Researcher: The target is a CBS domain-containing protein from unclassified Nitrospirota, possibly just one domain of it.

Target sequence: MVPVRKIMTKGVEKVDANMSVKDVAKIMKVKKIGSVLVEKDKDLIGIATETDIVRRLVADGNSPEGMQVKAIMSSPLLTVDIEKSVIDANDLMDKNHVRHLAVTEEGRIIGLVSCRDIMHPLYMEGEEW

Starting nanobody, numbered sequentially like the target: QVQLQESGGGLVQAGGSLRLSCAASGNLDSDSLMGWYRQAPGKEREFVAAIFSIGIPLYADSVKGRFTISRDNAKNTVYLQMNSLKPEDTAVYYCASDGLDYWGQGTQVTVSS

Folding the sequences together gives this model.
């Protein structure tokens, strides 16, 4: 089985929960990243993605200047241990209807894994369905 | 419309320091993001550091802890203090604003071993 540590994205950017969606989008553009972890009072409380911004800006008709990232983030932030398999991570995402998990090592968040990251390795490993 | 002018580049020995400045003229948004990118010969341009007008900085992992970005809103000027310079930091450093909408002409930084 492929462990999540082999497919995870390291070095995740963190933003304050009260940061505007416009400013978060600028960070994503500048750093060429599609997701950020959302922090409040040093606690990681959620994840915001480009998909979250598009869907919640378009669907609700909100202004990116007038929305804070906490209003469009996915919460709570679900985690998976670095030693778990990509199959375990996929099952957790499916059960909880989430597309991302934070990856932990000894209780610390060190990366992210997404549905797309998981599906690619499963295909490449030749697992039969 | 924004015009950006870099200064402060030069030749420095490894372990040394340089301070870059970028003066902006024109109308900046109150929530503007200004910063620095660099390009070494034969490589793609890469993000170095940026700072919002409200003072929140961003850094590339490769420079975190060694470089410090700061901003003087009264002068419309952004500064990059580069400490503990390495030969790998050799590049043309470009000032940029508003998420890459405006660029300066660049200033050469060369770090000798």

Modeller: All structures and outcomes here are computed, so a better or worse design reflects a prediction, with no measured affinity behind it.

Researcher: What does Asp101Glu do in the nanobody's CDR3?

Modeller: The starting design has no reliable pose, so Asp101 has no known partner. The mutant ranks about the same and is just as hard to place. The start remains our reference, the design to beat.

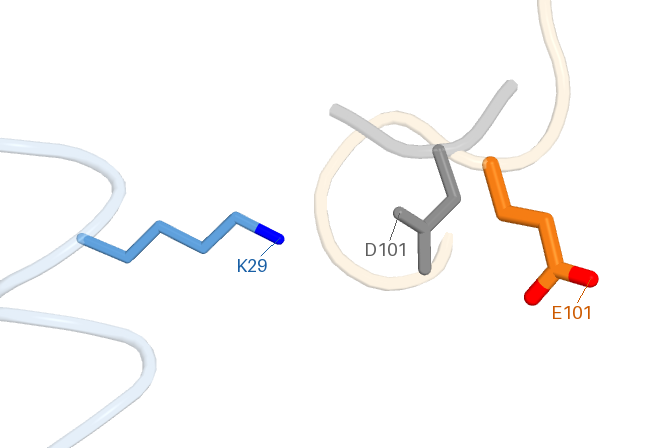
Asp101Glu near target Lys29, with the old side chain gray, the new one orange and target residues blue. In every panel, a dashed line is a polar contact in that particular model; the description keeps to bonds found in a majority of the models.

Researcher: And Phe52Tyr, in CDR2?

Modeller: Phe52 likewise has no defined contacts. This design ranks worse, and without a trustworthy pose for either version, the cost of the hydroxyl is unexplained.

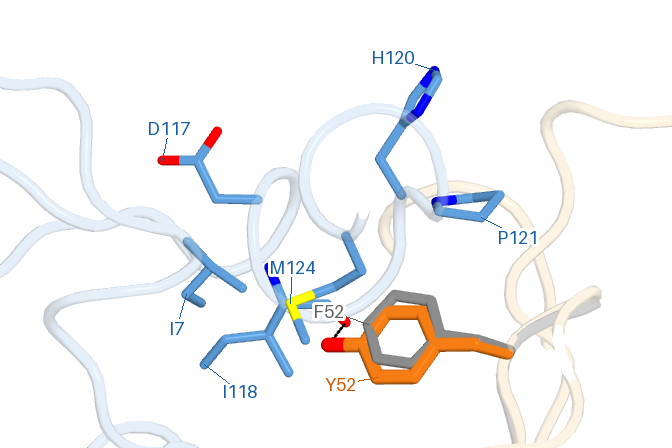
Phe52Tyr, with the old binder laid onto the new pose, near target Ile7, Asp117, Ile118, His120, Pro121 and Met124.

Researcher: What about Ile56Phe, further along CDR2?

Modeller: Ile56 cannot be placed against the target either. With phenylalanine, the modelled interface improves. A credible pose emerges, with the ring against target Met19 and Ile27, so a broader hydrophobic side chain probably gives the loop an anchor. This becomes the reference.

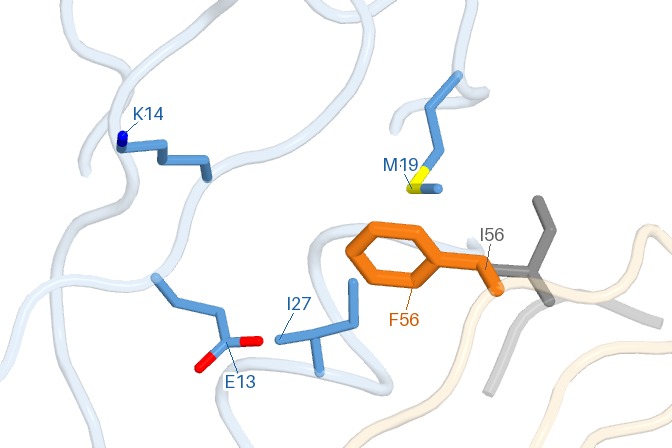
Ile56Phe with target Glu13, Lys14, Met19 and Ile27.

Researcher: How does Asp98Trp fare in CDR3?

Modeller: In the reference, Asp98 forms a salt bridge with target Lys26. The mutation is predicted to diminish binding, and the pose becomes uncertain. Trading a complementary charge for a bulky neutral ring is the likely cause.

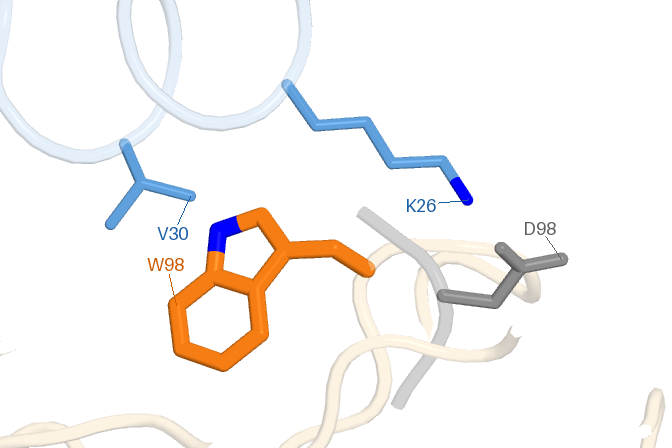
Asp98Trp with target Lys26 and Val30.

Researcher: Pro57 in CDR2 has no consistent contact with the target. What happens with Pro57Glu?

Modeller: The ranking is essentially unchanged. Glutamate finds no lasting partner either, which may be why its charge matters little. We keep proline.

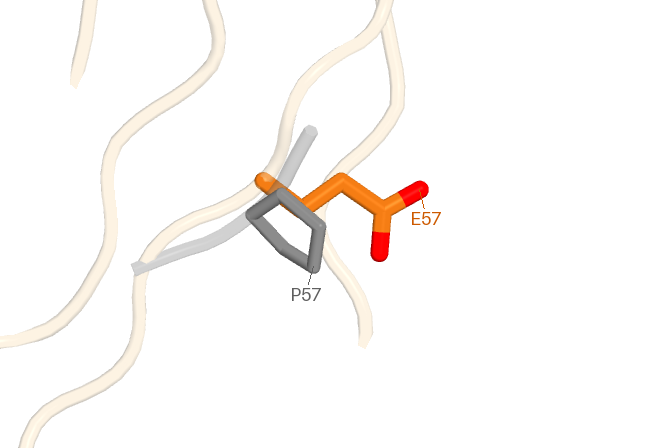
Pro57Glu, with no target residue close enough to draw.

Researcher: And Pro57Trp, at that same position?

Modeller: That ranks far worse, and the pose is no longer dependable. The contacts don't explain it. Since glutamate is tolerated, tryptophan's bulk seems a likelier problem than the loss of proline.

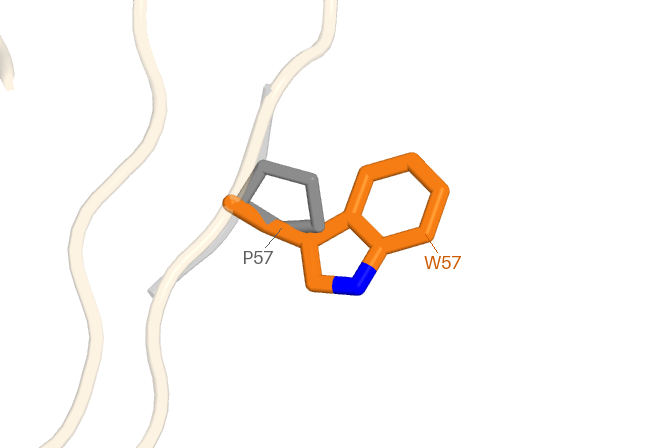
Pro57Trp laid onto the earlier design's pose, with no target residue close enough to draw.

Researcher: What if Leu58Asp and Tyr59Phe come together in CDR2?

Modeller: Leu58 rests against target Glu13 and Ile27, while Tyr59 hydrogen-bonds through its backbone to target Lys31. The modelled interface deteriorates sharply, leaving no convincing pose. Aspartate would put a negative charge beside a glutamate and a hydrophobic residue, a plausible mismatch, though the two mutations aren't separated.

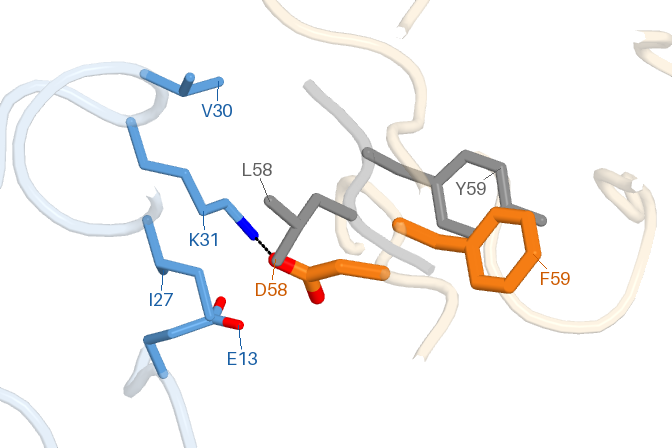
Leu58Asp and Tyr59Phe with target Glu13, Ile27, Val30 and Lys31.

Researcher: How about Ser32Asn in CDR1 with Leu58Phe?

Modeller: Ser32 has no regular partner, and Leu58 again starts against target Glu13 and Ile27. The pair is predicted to boost binding. Asn32 hydrogen-bonds to target Asp23 and Lys26, and Phe58 covers target Ile27, Val30 and Lys31.

Elsewhere, binder Asp61 gains a salt bridge to target Lys31, and binder Asp31 escapes the like charge of target Asp23, although binder Gly99 loses a backbone hydrogen bond to target Lys29. Either the new polar bonds or the wider packing could be responsible. Both mutations join Phe56 in the reference.

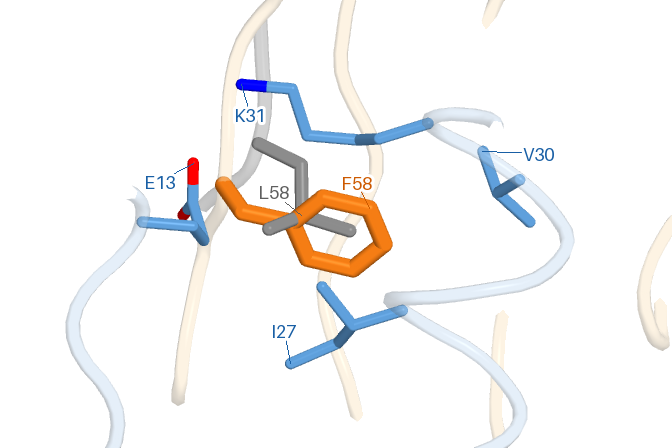
Leu58Phe with target Glu13, Ile27, Val30 and Lys31.

Researcher: What does Phe52Tyr do in this background?

Modeller: Phe52 now nestles among target Met19, Asp23, Lys26 and Ile27. Tyrosine ranks far worse and cannot be placed with confidence. There may be no room for a hydroxyl at the ring's tip.

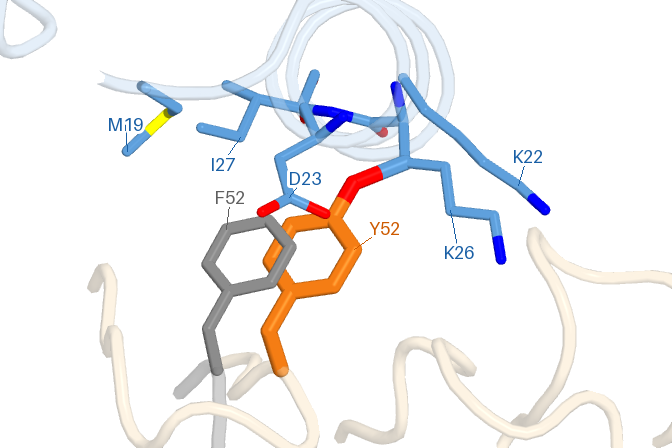
Phe52Tyr with target Met19, Lys22, Asp23, Lys26 and Ile27.

Researcher: And Phe52Ile, against those same neighbours?

Modeller: Predicted binding is greatly diminished, again without a settled pose. Hydrophobicity alone seems insufficient here, and a branched side chain may fit poorly where a flat ring sits.

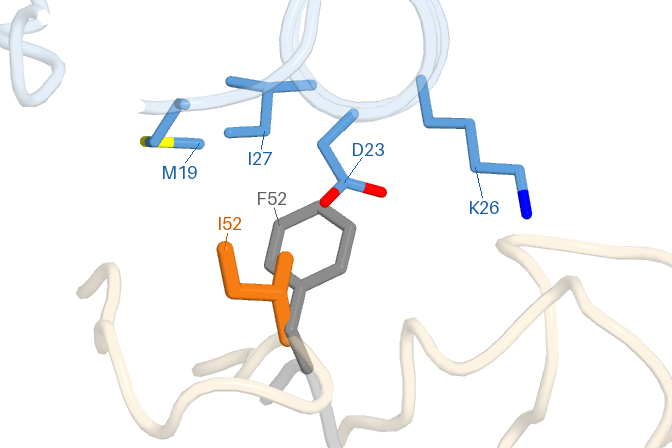
Phe52Ile with target Met19, Asp23, Lys26 and Ile27.

Researcher: What comes of Phe58Met with Tyr59Gln?

Modeller: Phe58 lies across target Ile27, Val30 and Lys31, and Tyr59 has its backbone bond to that lysine. The modelled interface deteriorates badly. Gln59 keeps the bond, but Met58 no longer reaches Val30. Binder Asp61 loses its salt bridge to target Lys31, while binder Gly99 regains its bond to target Lys29. Reduced packing may contribute, but either mutation could be at fault.

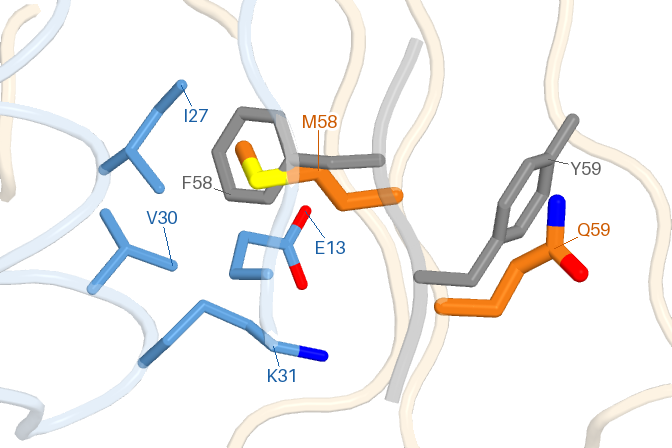
Phe58Met and Tyr59Gln with target Glu13, Ile27, Val30 and Lys31.

Researcher: And Phe56Ile together with Phe58Ser?

Modeller: Phe56 touches target Met19, and Phe58 has the contacts just described. This design ranks far worse, with no reliable pose. Removing both rings probably strips away much of CDR2's hydrophobic grip. That fits the earlier preference for phenylalanine at 56, though the serine's share is unknown.

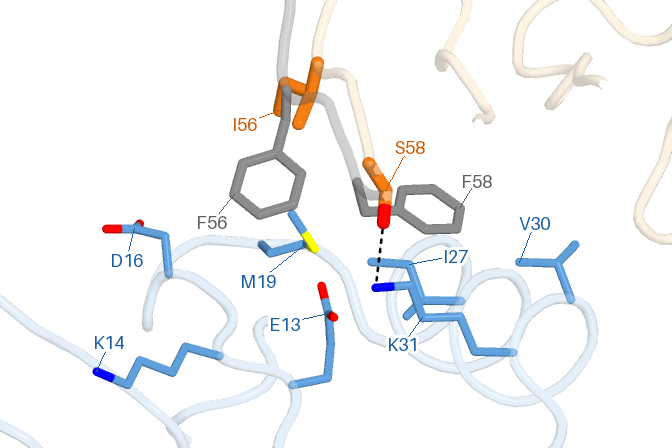
Phe56Ile and Phe58Ser with target Glu13, Lys14, Asp16, Met19, Ile27, Val30 and Lys31.

Researcher: What about Tyr59Asp alone?

Modeller: Tyr59 contributes only its backbone bond to target Lys31. Predicted binding hardly changes. Asp59 preserves the bond, and binder Phe56 picks up target Val15. A main-chain contact presumably doesn't need the ring, which hints that position 58 matters more in the earlier 58 and 59 pairs. The reference keeps tyrosine.

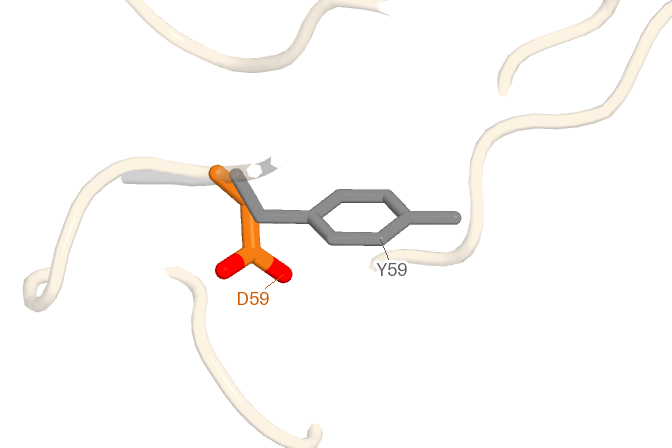
Tyr59Asp, with no target residue close enough to draw.

Researcher: How does Phe52His compare?

Modeller: It replaces the ring lying among target Met19, Asp23, Lys26 and Ile27, and it ranks better. His52 still packs against Met19 and Asp23 and adds a hydrogen bond to Asp23. Histidine is flat, unlike isoleucine, and offers a donor on a shorter frame than tyrosine, which may explain the preference.

The pose also shifts. Binder Leu33 now meets target Asp23 and Ile27, and binder Ile54 meets target Asp16, while Asn32 gives up both hydrogen bonds and Phe56 leaves target Met19. The gain may therefore owe something to the whole rearrangement. This is the new reference.

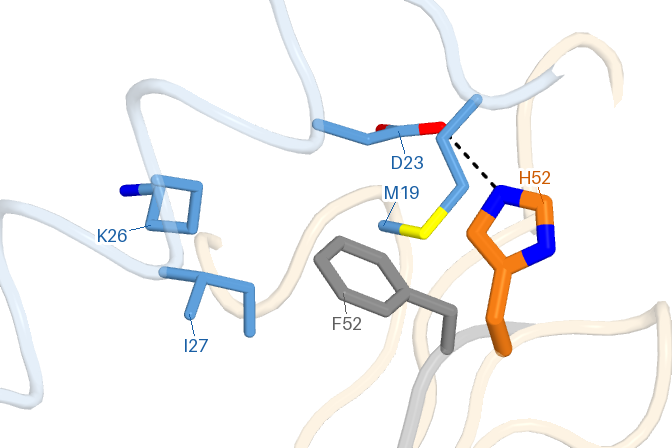
Phe52His with target Met19, Asp23, Lys26 and Ile27.

Researcher: What does Gly99Tyr do in CDR3?

Modeller: Gly99 only grazes target Lys26. With tyrosine, the modelled interface deteriorates severely. The ring packs against target Lys22 and Lys26, but binder Asp101 loses its salt bridge to Lys26, and binder Leu33 parts from target Asp23. The added bulk, or the loss of glycine's flexibility, seems to disrupt more valuable contacts.

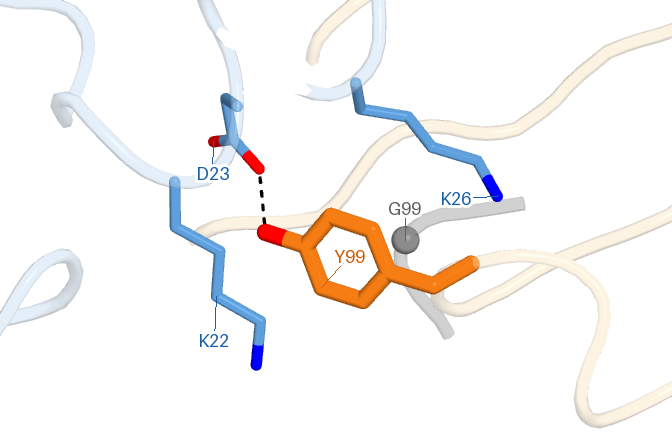
Gly99Tyr with target Lys22, Asp23 and Lys26.

Researcher: And Phe56Trp with Tyr59Arg?

Modeller: In the shifted pose, Phe56 lies along the target strand at Lys14, Val15 and Asp16, and Tyr59 still bonds to target Lys31. The pair is predicted to diminish binding substantially. Trp56 keeps the strand contacts, reaches target Glu39 and hydrogen-bonds to the backbone of Lys14, and Arg59 retains the backbone bond.

However, binder Leu100 and Asp101 both lose target Lys26, and Leu33 loses target Asp23. The larger ring might tilt the nanobody, or arginine might be unwelcome near Lys31. These designs can't distinguish the two.

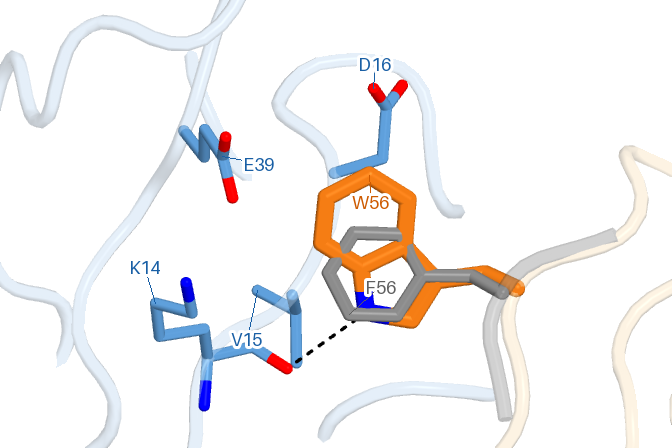
Phe56Trp with target Lys14, Val15, Asp16 and Glu39.

Researcher: What about Phe58Leu with Tyr59Leu?

Modeller: Phe58 now spans target Glu13, Val15, Met19 and Ile27, beside Tyr59's backbone bond to target Lys31. The design ranks far worse and has no well-defined pose. Leucine may be too small to fill that patch, although the change at 59 could also contribute.

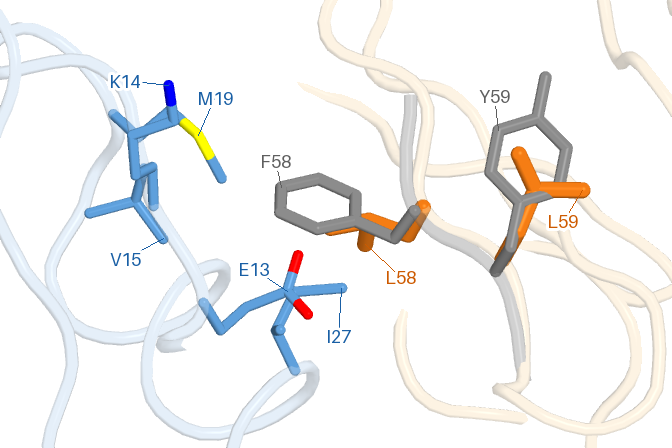
Phe58Leu and Tyr59Leu laid onto the earlier design's pose, with target Glu13, Lys14, Val15, Met19 and Ile27.

Researcher: Which design is best overall?

Modeller: The one carrying Ser32Asn, Phe52His, Ile56Phe and Leu58Phe. It ranks far better than the start, and its predicted interface is moderately confident.

Final sequence: QVQLQESGGGLVQAGGSLRLSCAASGNLDSDNLMGWYRQAPGKEREFVAAIHSIGFPFYADSVKGRFTISRDNAKNTVYLQMNSLKPEDTAVYYCASDGLDYWGQGTQVTVSS

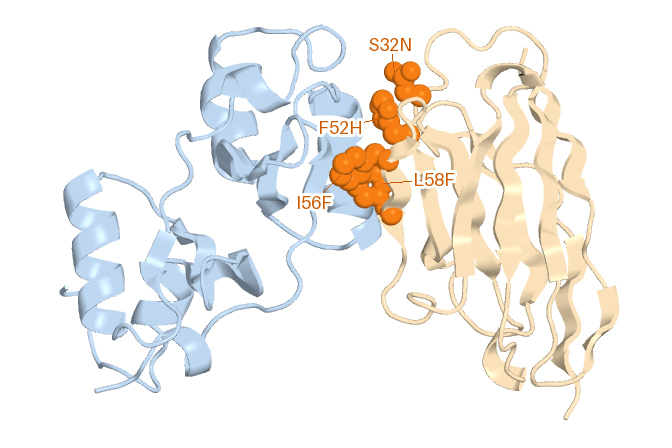
The whole final complex, with the target pale blue, the binder pale orange and side chains that differ from the start as orange spheres.

Researcher: So what does this target want from a binder?

Modeller: The predictions favor a CDR2 that presents rings to the target's strand and neighbouring helix. That means phenylalanine at 56 along target Lys14 to Asp16, and a compact ring at 52, preferably histidine bonding to target Asp23. Phenylalanine at 58, over target Val15, Met19 and Ile27, also looks favored, though that position never changes alone. Binder Leu33, Ile54, Leu100 and framework Phe47 extend the packing.

Acidic side chains complement the target's helical lysines, with binder Asp101 at Lys26 and framework Asp61 at Lys31, although binder Lys64 leaves a like charge near Lys31. Position 59 bonds through its backbone and tolerates aspartate.

The predictions disfavor tyrosine or isoleucine at 52, tryptophan at 57 or 98, and tyrosine at 99. They also disfavor the paired changes that put a non-aromatic residue at 58, and Trp56 combined with Arg59. Extra local contacts appear to be a poor trade when they cost the salt bridge to target Lys26.